Target, bacterial glutathione S-transferase GST-6.0: MSITLHHVPFSRSFRVLWLLEELGLSAQIVMHSIRAGTMRQPDMRALSPAGRVPALEIDGMCLFESGAIVEYLAETHPEAGLAALPGTPDRARYLQMVHFAETQASLLEQLNMSHVFLRDPAQASPTVIKLTTMRLHATLGALESLLGDQEFLLAQGFSAADIMMGFNLFAAPYYVDLAEFPKLCAYRDRIAARPAYVAARAKDGEQEFYTQDFYPVPEGA

Starting binder, a 126-residue nanobody (VHH): QVQLVESGGGLVQPGGSLRLSCAASGFPGVMASFKSMGWFRQAPGQGLEAVAAISRSGDDTYYADSVKGRFTISRDNSKNTLYLQMNSLRAEDTAVYYCAALRLDEERPPHVELYWGQGTLVTVSS

Backbone model:
Amino acid sequence: MSITLHHVPFSRSFRVLWLLEELGLSAQIVMHSIRAGTMRQPDMRALSPAGRVPALEIDGMCLFESGAIVEYLAETHPEAGLAALPGTPDRARYLQMVHFAETQASLLEQLNMSHVFLRDPAQASPTVIKLTTMRLHATLGALESLLGDQEFLLAQGFSAADIMMGFNLFAAPYYVDLAEFPKLCAYRDRIAARPAYVAARAKDGEQEFYTQDFYPVPEGA
Amino acid sequence: QVQLVESGGGLVQPGGSLRLSCAASGFPGVMASFKSMGWFRQAPGQGLEAVAAISRSGDDTYYADSVKGRFTISRDNSKNTLYLQMNSLRAEDTAVYYCAALRLDEERPPHVELYWGQGTLVTVSS
Repeated sequence: MSITLHHVPFSRSFRVLWLLEELGLSAQIVMHSIRAGTMRQPDMRALSPAGRVPALEIDGMCLFESGAIVEYLAETHPEAGLAALPGTPDRARYLQMVHFAETQASLLEQLNMSHVFLRDPAQASPTVIKLTTMRLHATLGALESLLGDQEFLLAQGFSAADIMMGFNLFAAPYYVDLAEFPKLCAYRDRIAARPAYVAARAKDGEQEFYTQDFYPVPEGA
Repeated sequence: QVQLVESGGGLVQPGGSLRLSCAASGFPGVMASFKSMGWFRQAPGQGLEAVAAISRSGDDTYYADSVKGRFTISRDNSKNTLYLQMNSLRAEDTAVYYCAALRLDEERPPHVELYWGQGTLVTVSS
């Protein structure tokens, strides 16, 4: 089975890179660069119409949307036990957490746009940054409560829901101090301790986004 | 500062064995500061491949399909050393092998830090 992942370091395509390691699947990794504009090339647009990563080539088919790819791979490799299949006790929570992780990642993307990707930083809206940061903070508080004393998001253990959400917890510290969420800090530590996570990080590549360790809400917002 | 140094590479015949070592240094307890460690390899003209990884406790391990049953990763925290035992070596195992360690920096904001060794060459040839 031939698998090719189109990937940008430190982006949502890392979710797919990490899942492939958790599944023990080999893949060719095609590196893309936002700075070099490689995702806007005609060959890439044929695979991913919006010119975004991840894009997964598998058996002549190409899938996009990290959440869709993660659910697809987890469900088509059920022996790994990373999906909560229909009719199982964790199914409703699994769906909730997979989609909640994307809601949270969209807030992270909005903050990336405002703090990192604007050609002119003076075009940023301090009010929109403040409101988006407050919403992100609220999702972290909700996640802290939903995780509770569990090791991972599902009662069954580690799952694709943790793949989806786990990525967010390494991006969120650029915008919100996680120290006030001790259960999330411990959860992030458990994720970092997973050997497949280390393997995925080693293949991730060098990021081209962040120039600061932390991006505060602007004063006067 | 944090350094990883690999050793134990060399020339070996198909079917033979080698043990790679990775010595970690930098400060007291450096080995315990790593959340996970692993071995990676790069053959001529090929991309980087994750070979094996191990958690801080040693209880969780990962192996690439190509090496399962032949390679064993282990760590000895008292010696600040990571090991890769490679048995039943094949020509396809010829590569430069790298040690890597992942640390979650506790500074605000915390950062994922990935450290690499310089590599050690393994050649499997008659």

The site was a mostly helical surface, centred on target residues R188 to K203. Small nonpolar side chains (A192, A193, P195, V198, A199, A202) lay among charged ones, with the target's E21, F170, P173, Y174 and D213 also in the patch. Numbering is sequential along each chain, so nanobody positions do not follow an antibody scheme. All structures and effects on binding were computed, and none was measured.

The first round tried L114V in the binder's CDR3, where leucine rested against target A202. Engineered into the starting design, the swap was predicted to loosen binding. No reliable pose emerged, so there were no new contacts to explain the result. Leucine stayed.

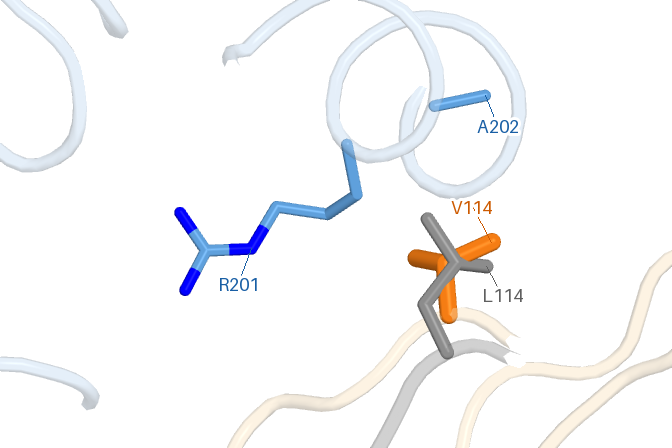
L114V beside target R201 and A202, with the old side chain in gray, the new one in orange and target residues in blue. In every panel, a dashed line is a polar contact in that particular model; the description keeps to bonds found in a majority of the models.

Round two made S55N in CDR2, where serine lay against target P195. Introducing it greatly increased predicted affinity, and this became the best design so far. The asparagine itself only grazed target A193 and P195, but two contacts appeared in CDR3: binder R108 formed a salt bridge with target D213, and the backbone of binder P110 hydrogen-bonded to target R188. The benefit may therefore have been indirect, through a change in how the nanobody sat.

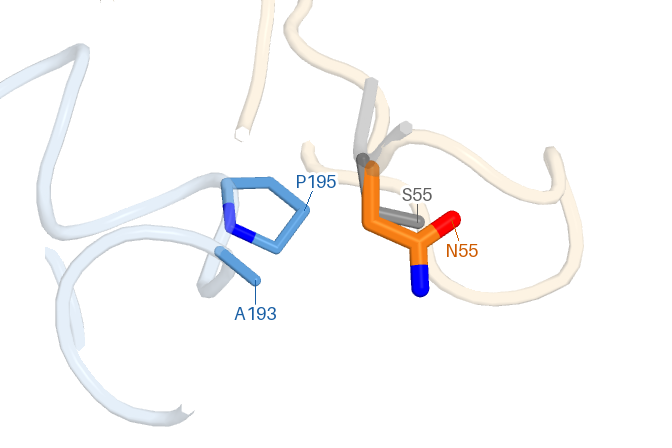
S55N beside target A193 and P195.

With S55N carried forward, round three tested P110W in CDR3. Besides its backbone bond to R188, the proline touched target P173. The variant was predicted to bind far worse. Tryptophan still met P173 and added a hydrogen bond to the backbone of target D213, but the R188 bond passed to binder P109, and binder K35 came off target A192. Proline restricts backbone shape, so replacing it with a bulky residue probably rearranged the loop.

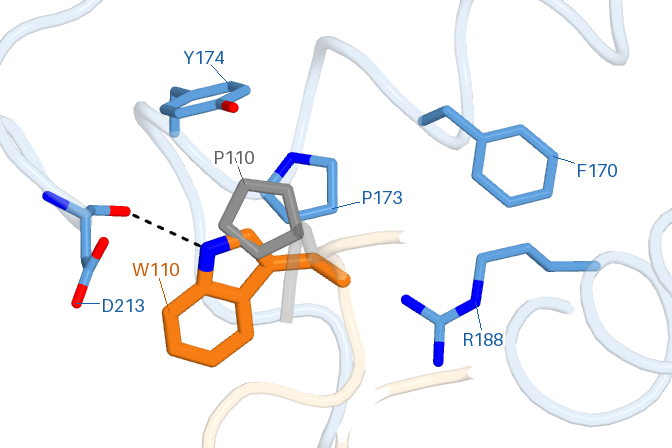
P110W with target F170, P173, Y174, R188 and D213.

Round four turned to D60E, at a CDR2 aspartate that leaned on target P195. In the S55N background, the swap loosened modelled binding a great deal. Glutamate kept the charge and the P195 contact, yet both the R108 salt bridge and the P110 backbone bond disappeared from the binder's CDR3. One extra methylene may have been enough to shift the whole binder.

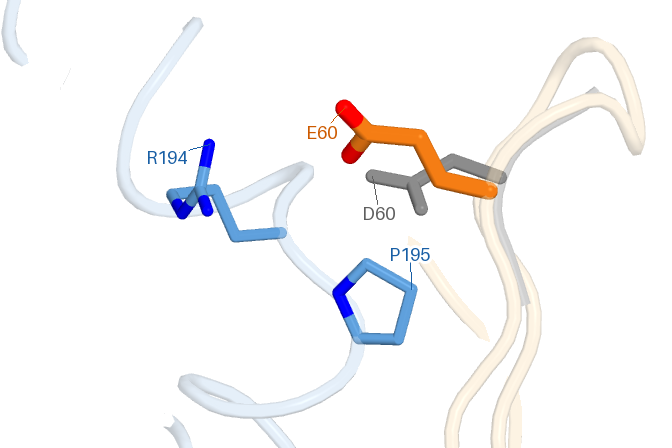
D60E beside target R194 and P195.

Round five put L114V into the S55N design, where the leucine again touched target A202. Computed affinity fell sharply. Valine contacted target R201 instead, while binder A50 left target A199 and binder P110 lost its bond to R188. Valine is shorter than leucine and branches closer to the backbone, a shape that may have fitted poorly against this helix.

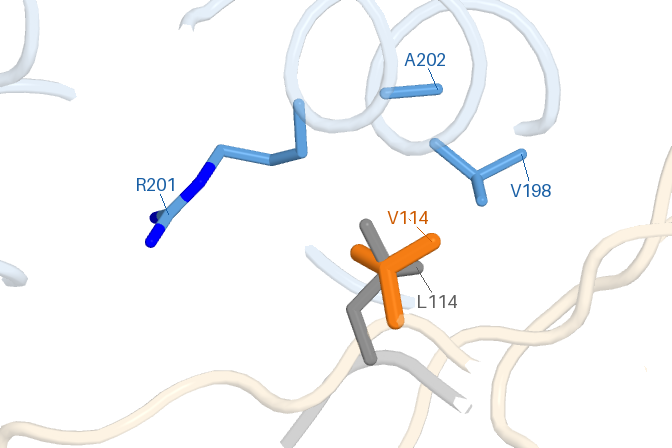
L114V with target V198, R201 and A202.

Round six was H111Y, at a CDR3 histidine that both touched and hydrogen-bonded to target D213. This variant was expected to bind much worse than the best design so far. Tyrosine found no lasting contact with the target, and the neighbouring P110 backbone bond went too. Although tyrosine can donate a hydrogen bond, its hydroxyl sits farther out than histidine's ring nitrogens, probably too far for this spot.

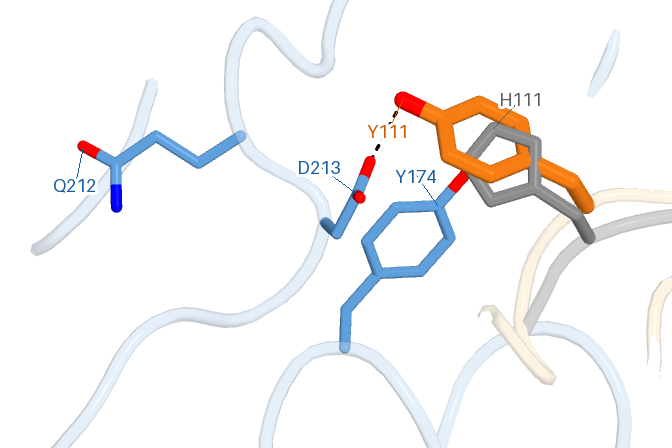
H111Y with target Y174, Q212 and D213.

In round seven the swap was L104F, at a CDR3 leucine lying against target D189 and A192. Built into the S55N design, it was predicted to weaken binding severely. The ring reached target F170 and R188 as well as A192. However, binder A50 lost target A199, binder L102 lost target V198, and the P110 backbone bond broke. The larger side chain seemed to win its contacts at the expense of the surrounding fit.

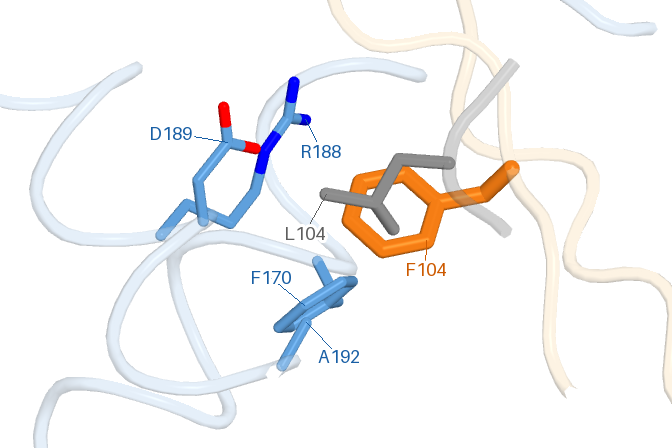
L104F with target F170, R188, D189 and A192.

Round eight tried L102S, at a CDR3 leucine nestled against target Y197, V198 and R201. Introducing serine greatly decreased predicted affinity, and the complex could not be placed with confidence. That left no new contacts to inspect, but a small polar side chain would plausibly fail to cover the nonpolar surface that leucine had buried.

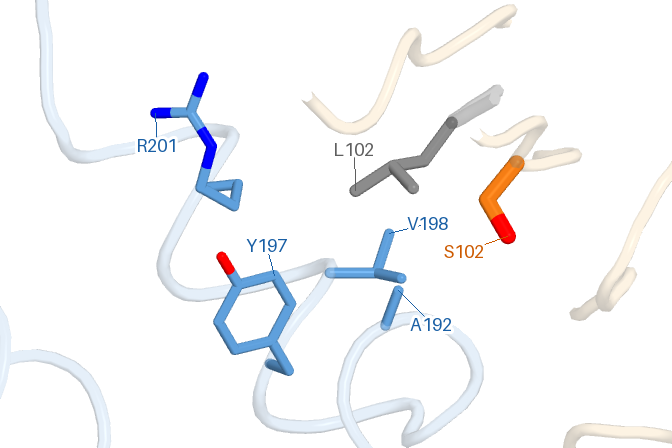
L102S with target A192, Y197, V198 and R201.

Round nine made L114I, exchanging the leucine on target A202 for its isomer. The variant was modelled as a far weaker binder. Isoleucine touched target V198, R201 and A202, but binder A50 and L104 lost their contacts with target A199 and A192, respectively, and the P110 backbone bond was gone. Isoleucine and valine both branch at the beta carbon, which suggested that shape mattered more here than added local contact.

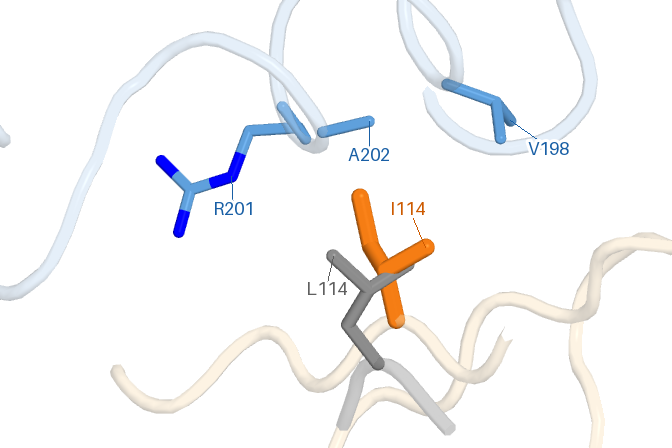
L114I with target V198, R201 and A202.

Round ten tested V112I, at a CDR3 valine that sat against target F170 and R201. Engineered into the S55N design, the swap tightened predicted binding, making S55N/V112I the best design so far. Isoleucine kept both contacts and also reached target Y197, so its extra carbon probably filled spare room beside the aromatic rings. Binder L114 lost its contact with target A202, a sign that this contact alone did not explain the earlier preference for leucine.

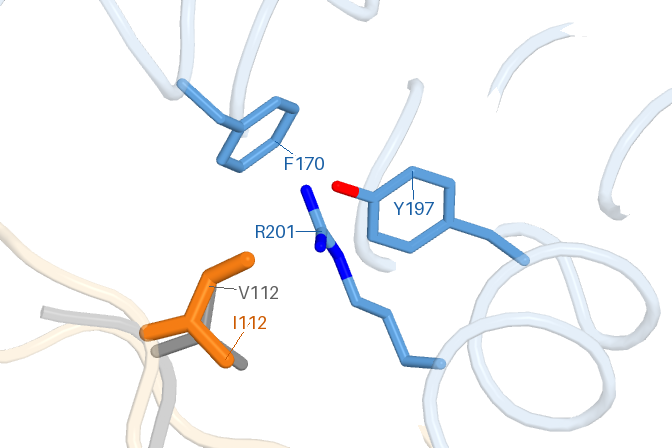
V112I with target F170, Y197 and R201.

Working from S55N/V112I, round eleven made N55F, at the asparagine that brushed target A193 and P195. Introducing phenylalanine cut computed affinity steeply and gave no trustworthy pose. Since asparagine had also outdone serine, the position may have suited a medium-sized polar group while lacking room for an aromatic ring.

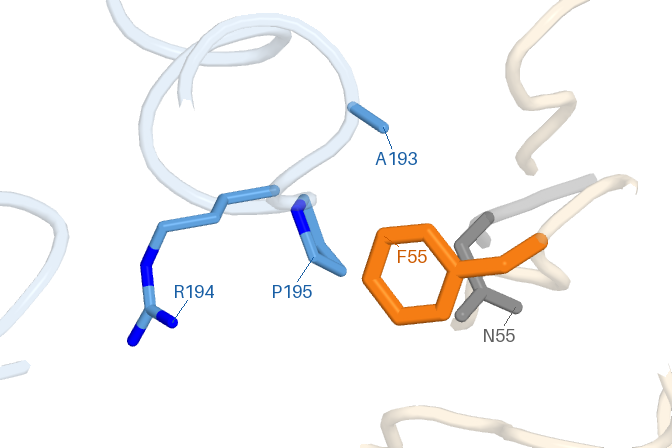
N55F beside target A193, R194 and P195.

Round twelve was H111R. The histidine now lay against target P173, Y174 and D213 and hydrogen-bonded to the D213 backbone. The arginine variant was predicted to bind far worse. It formed a salt bridge with D213, and binder S36 gained a bond to the backbone of target A193, but the histidine's packing vanished. Binder Y62, P110 and I112 also lost contacts with target A199, R188 and Y197, respectively. As with tyrosine, a longer side chain apparently could not stand in for the compact ring, even with a complementary charge.

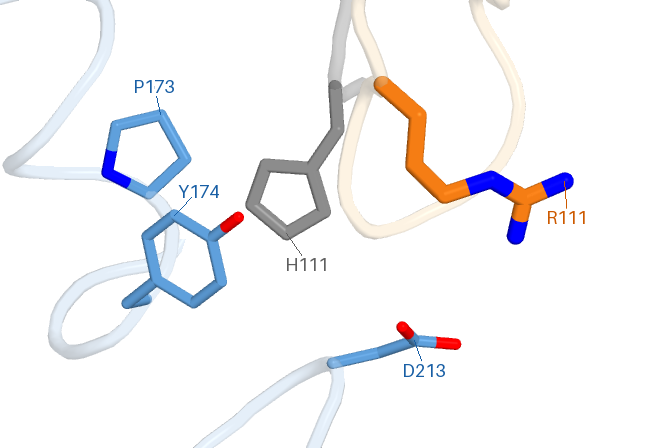
H111R with target P173, Y174 and D213.

Round thirteen tried M31L in CDR1, where methionine had no persistent contact with the target. The swap roughly preserved modelled binding. Leucine made no stable contact either, which probably explained why exchanging one nonpolar residue for another mattered so little. It was not carried forward.

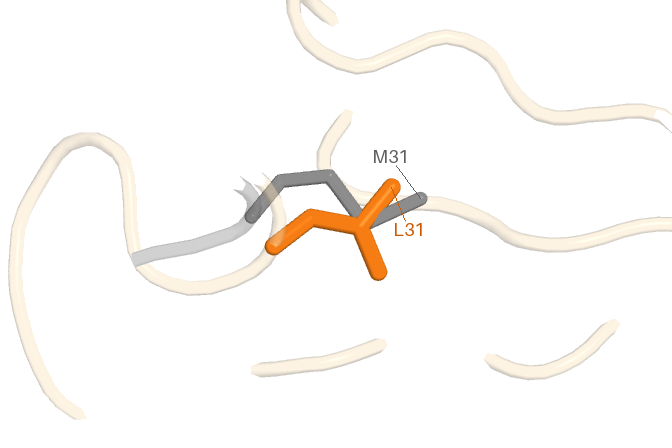
M31L on the binder, with no target residue close enough to be drawn.

Round fourteen made D60A, at the aspartate resting on target P195. Introducing alanine greatly lowered expected affinity. It only skimmed P195, binder Y62 came off target A199, and the P110 backbone bond was lost. With both the longer glutamate and the shorter, neutral alanine faring badly, aspartate's particular reach seemed important, and charge alone was evidently not enough.

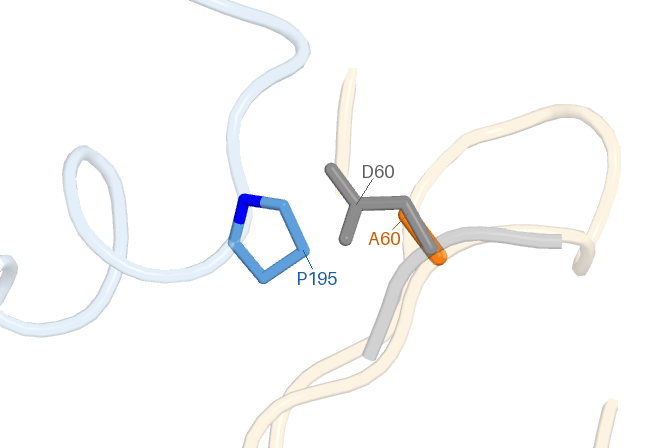
D60A beside target P195.

Round fifteen tested S36T in CDR1. The serine hydrogen-bonded to the backbone of target A192 and touched A193 and V198. This variant was computed to bind much worse. Threonine bonded to the backbones of both alanines and kept V198, while binder P110 and L114 picked up target P173 and A202. Elsewhere, though, binder A50 lost target A199, D60 lost target P195, and Y62 lost its hydrogen bond to target E21. The added methyl may have tipped the CDR2 side of the nanobody away.

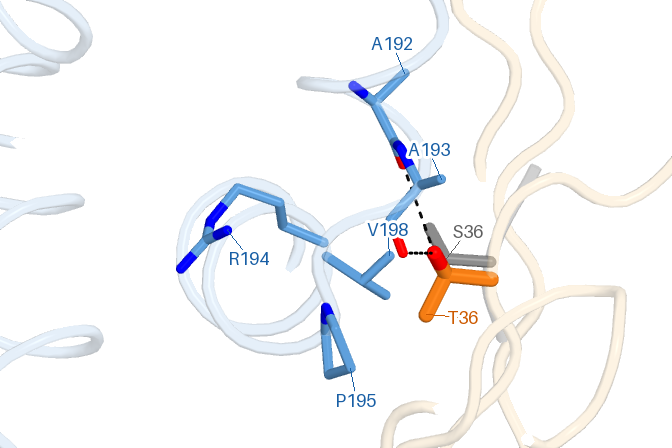
S36T with target A192, A193, R194, P195 and V198.

Round sixteen was R108I in CDR3. Despite its earlier salt bridge, this arginine had no consistent target partner in S55N/V112I. Built into that design, the swap was predicted to loosen binding greatly. Isoleucine made only glancing contact with target D177, and binder P109 settled against target P173. These contacts did not explain the loss, though an effect on loop shape or overall charge was possible.

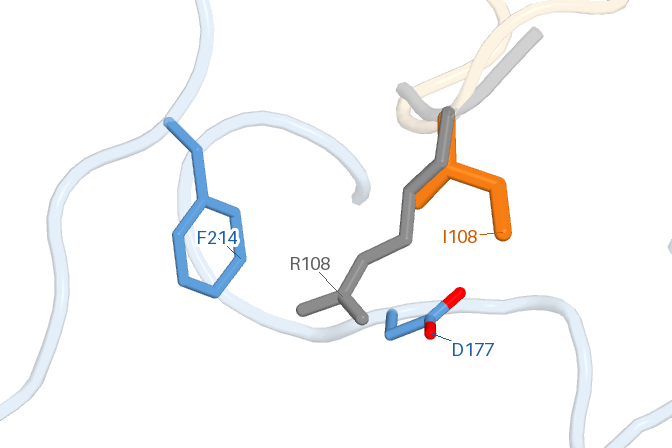
R108I with target D177 and F214.

The best design overall was S55N/V112I, which had a confidently modelled interface and was predicted to bind far better than the starting nanobody.

Its sequence: QVQLVESGGGLVQPGGSLRLSCAASGFPGVMASFKSMGWFRQAPGQGLEAVAAINRSGDDTYYADSVKGRFTISRDNSKNTLYLQMNSLRAEDTAVYYCAALRLDEERPPHIELYWGQGTLVTVSS

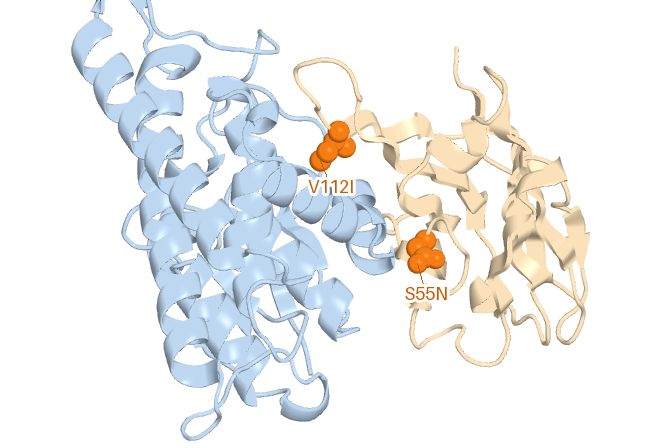
The whole final complex, with the target in pale blue, the binder in pale orange and the side chains changed by S55N/V112I as orange spheres.

Taken together, the predictions favored a close, largely nonpolar fit along the target's helical surface. In the binder's CDR3, that meant leucine at 102 against target Y197, V198 and R201, leucine at 104 against A192, and isoleucine at 112 reaching F170, Y197 and R201. Binder F40, A50, A53, Y62 and W116 covered the target stretch from P195 to A202, although none was varied. Also untested were the salt bridge from binder K35 to target D189 and the need for Y62's hydrogen bond to target E21.

At the binder's polar positions, the predictions favored particular sizes: serine at 36 for the target's A192 backbone, asparagine at 55 and aspartate at 60 near target P195, and histidine at 111 against target P173, Y174 and D213. They also favored keeping binder R108, L114 and P110, whose backbone bond to target R188 disappeared in many of the weaker variants. The changes to avoid were large aromatics at 55, 104, 110 or 111, arginine at 111, beta branching at 36 or 114, a small polar residue at 102, and a longer or shorter side chain at 60. New local contacts often came with losses elsewhere and weaker predicted binding, so a swap was best judged by what it did to the whole interface.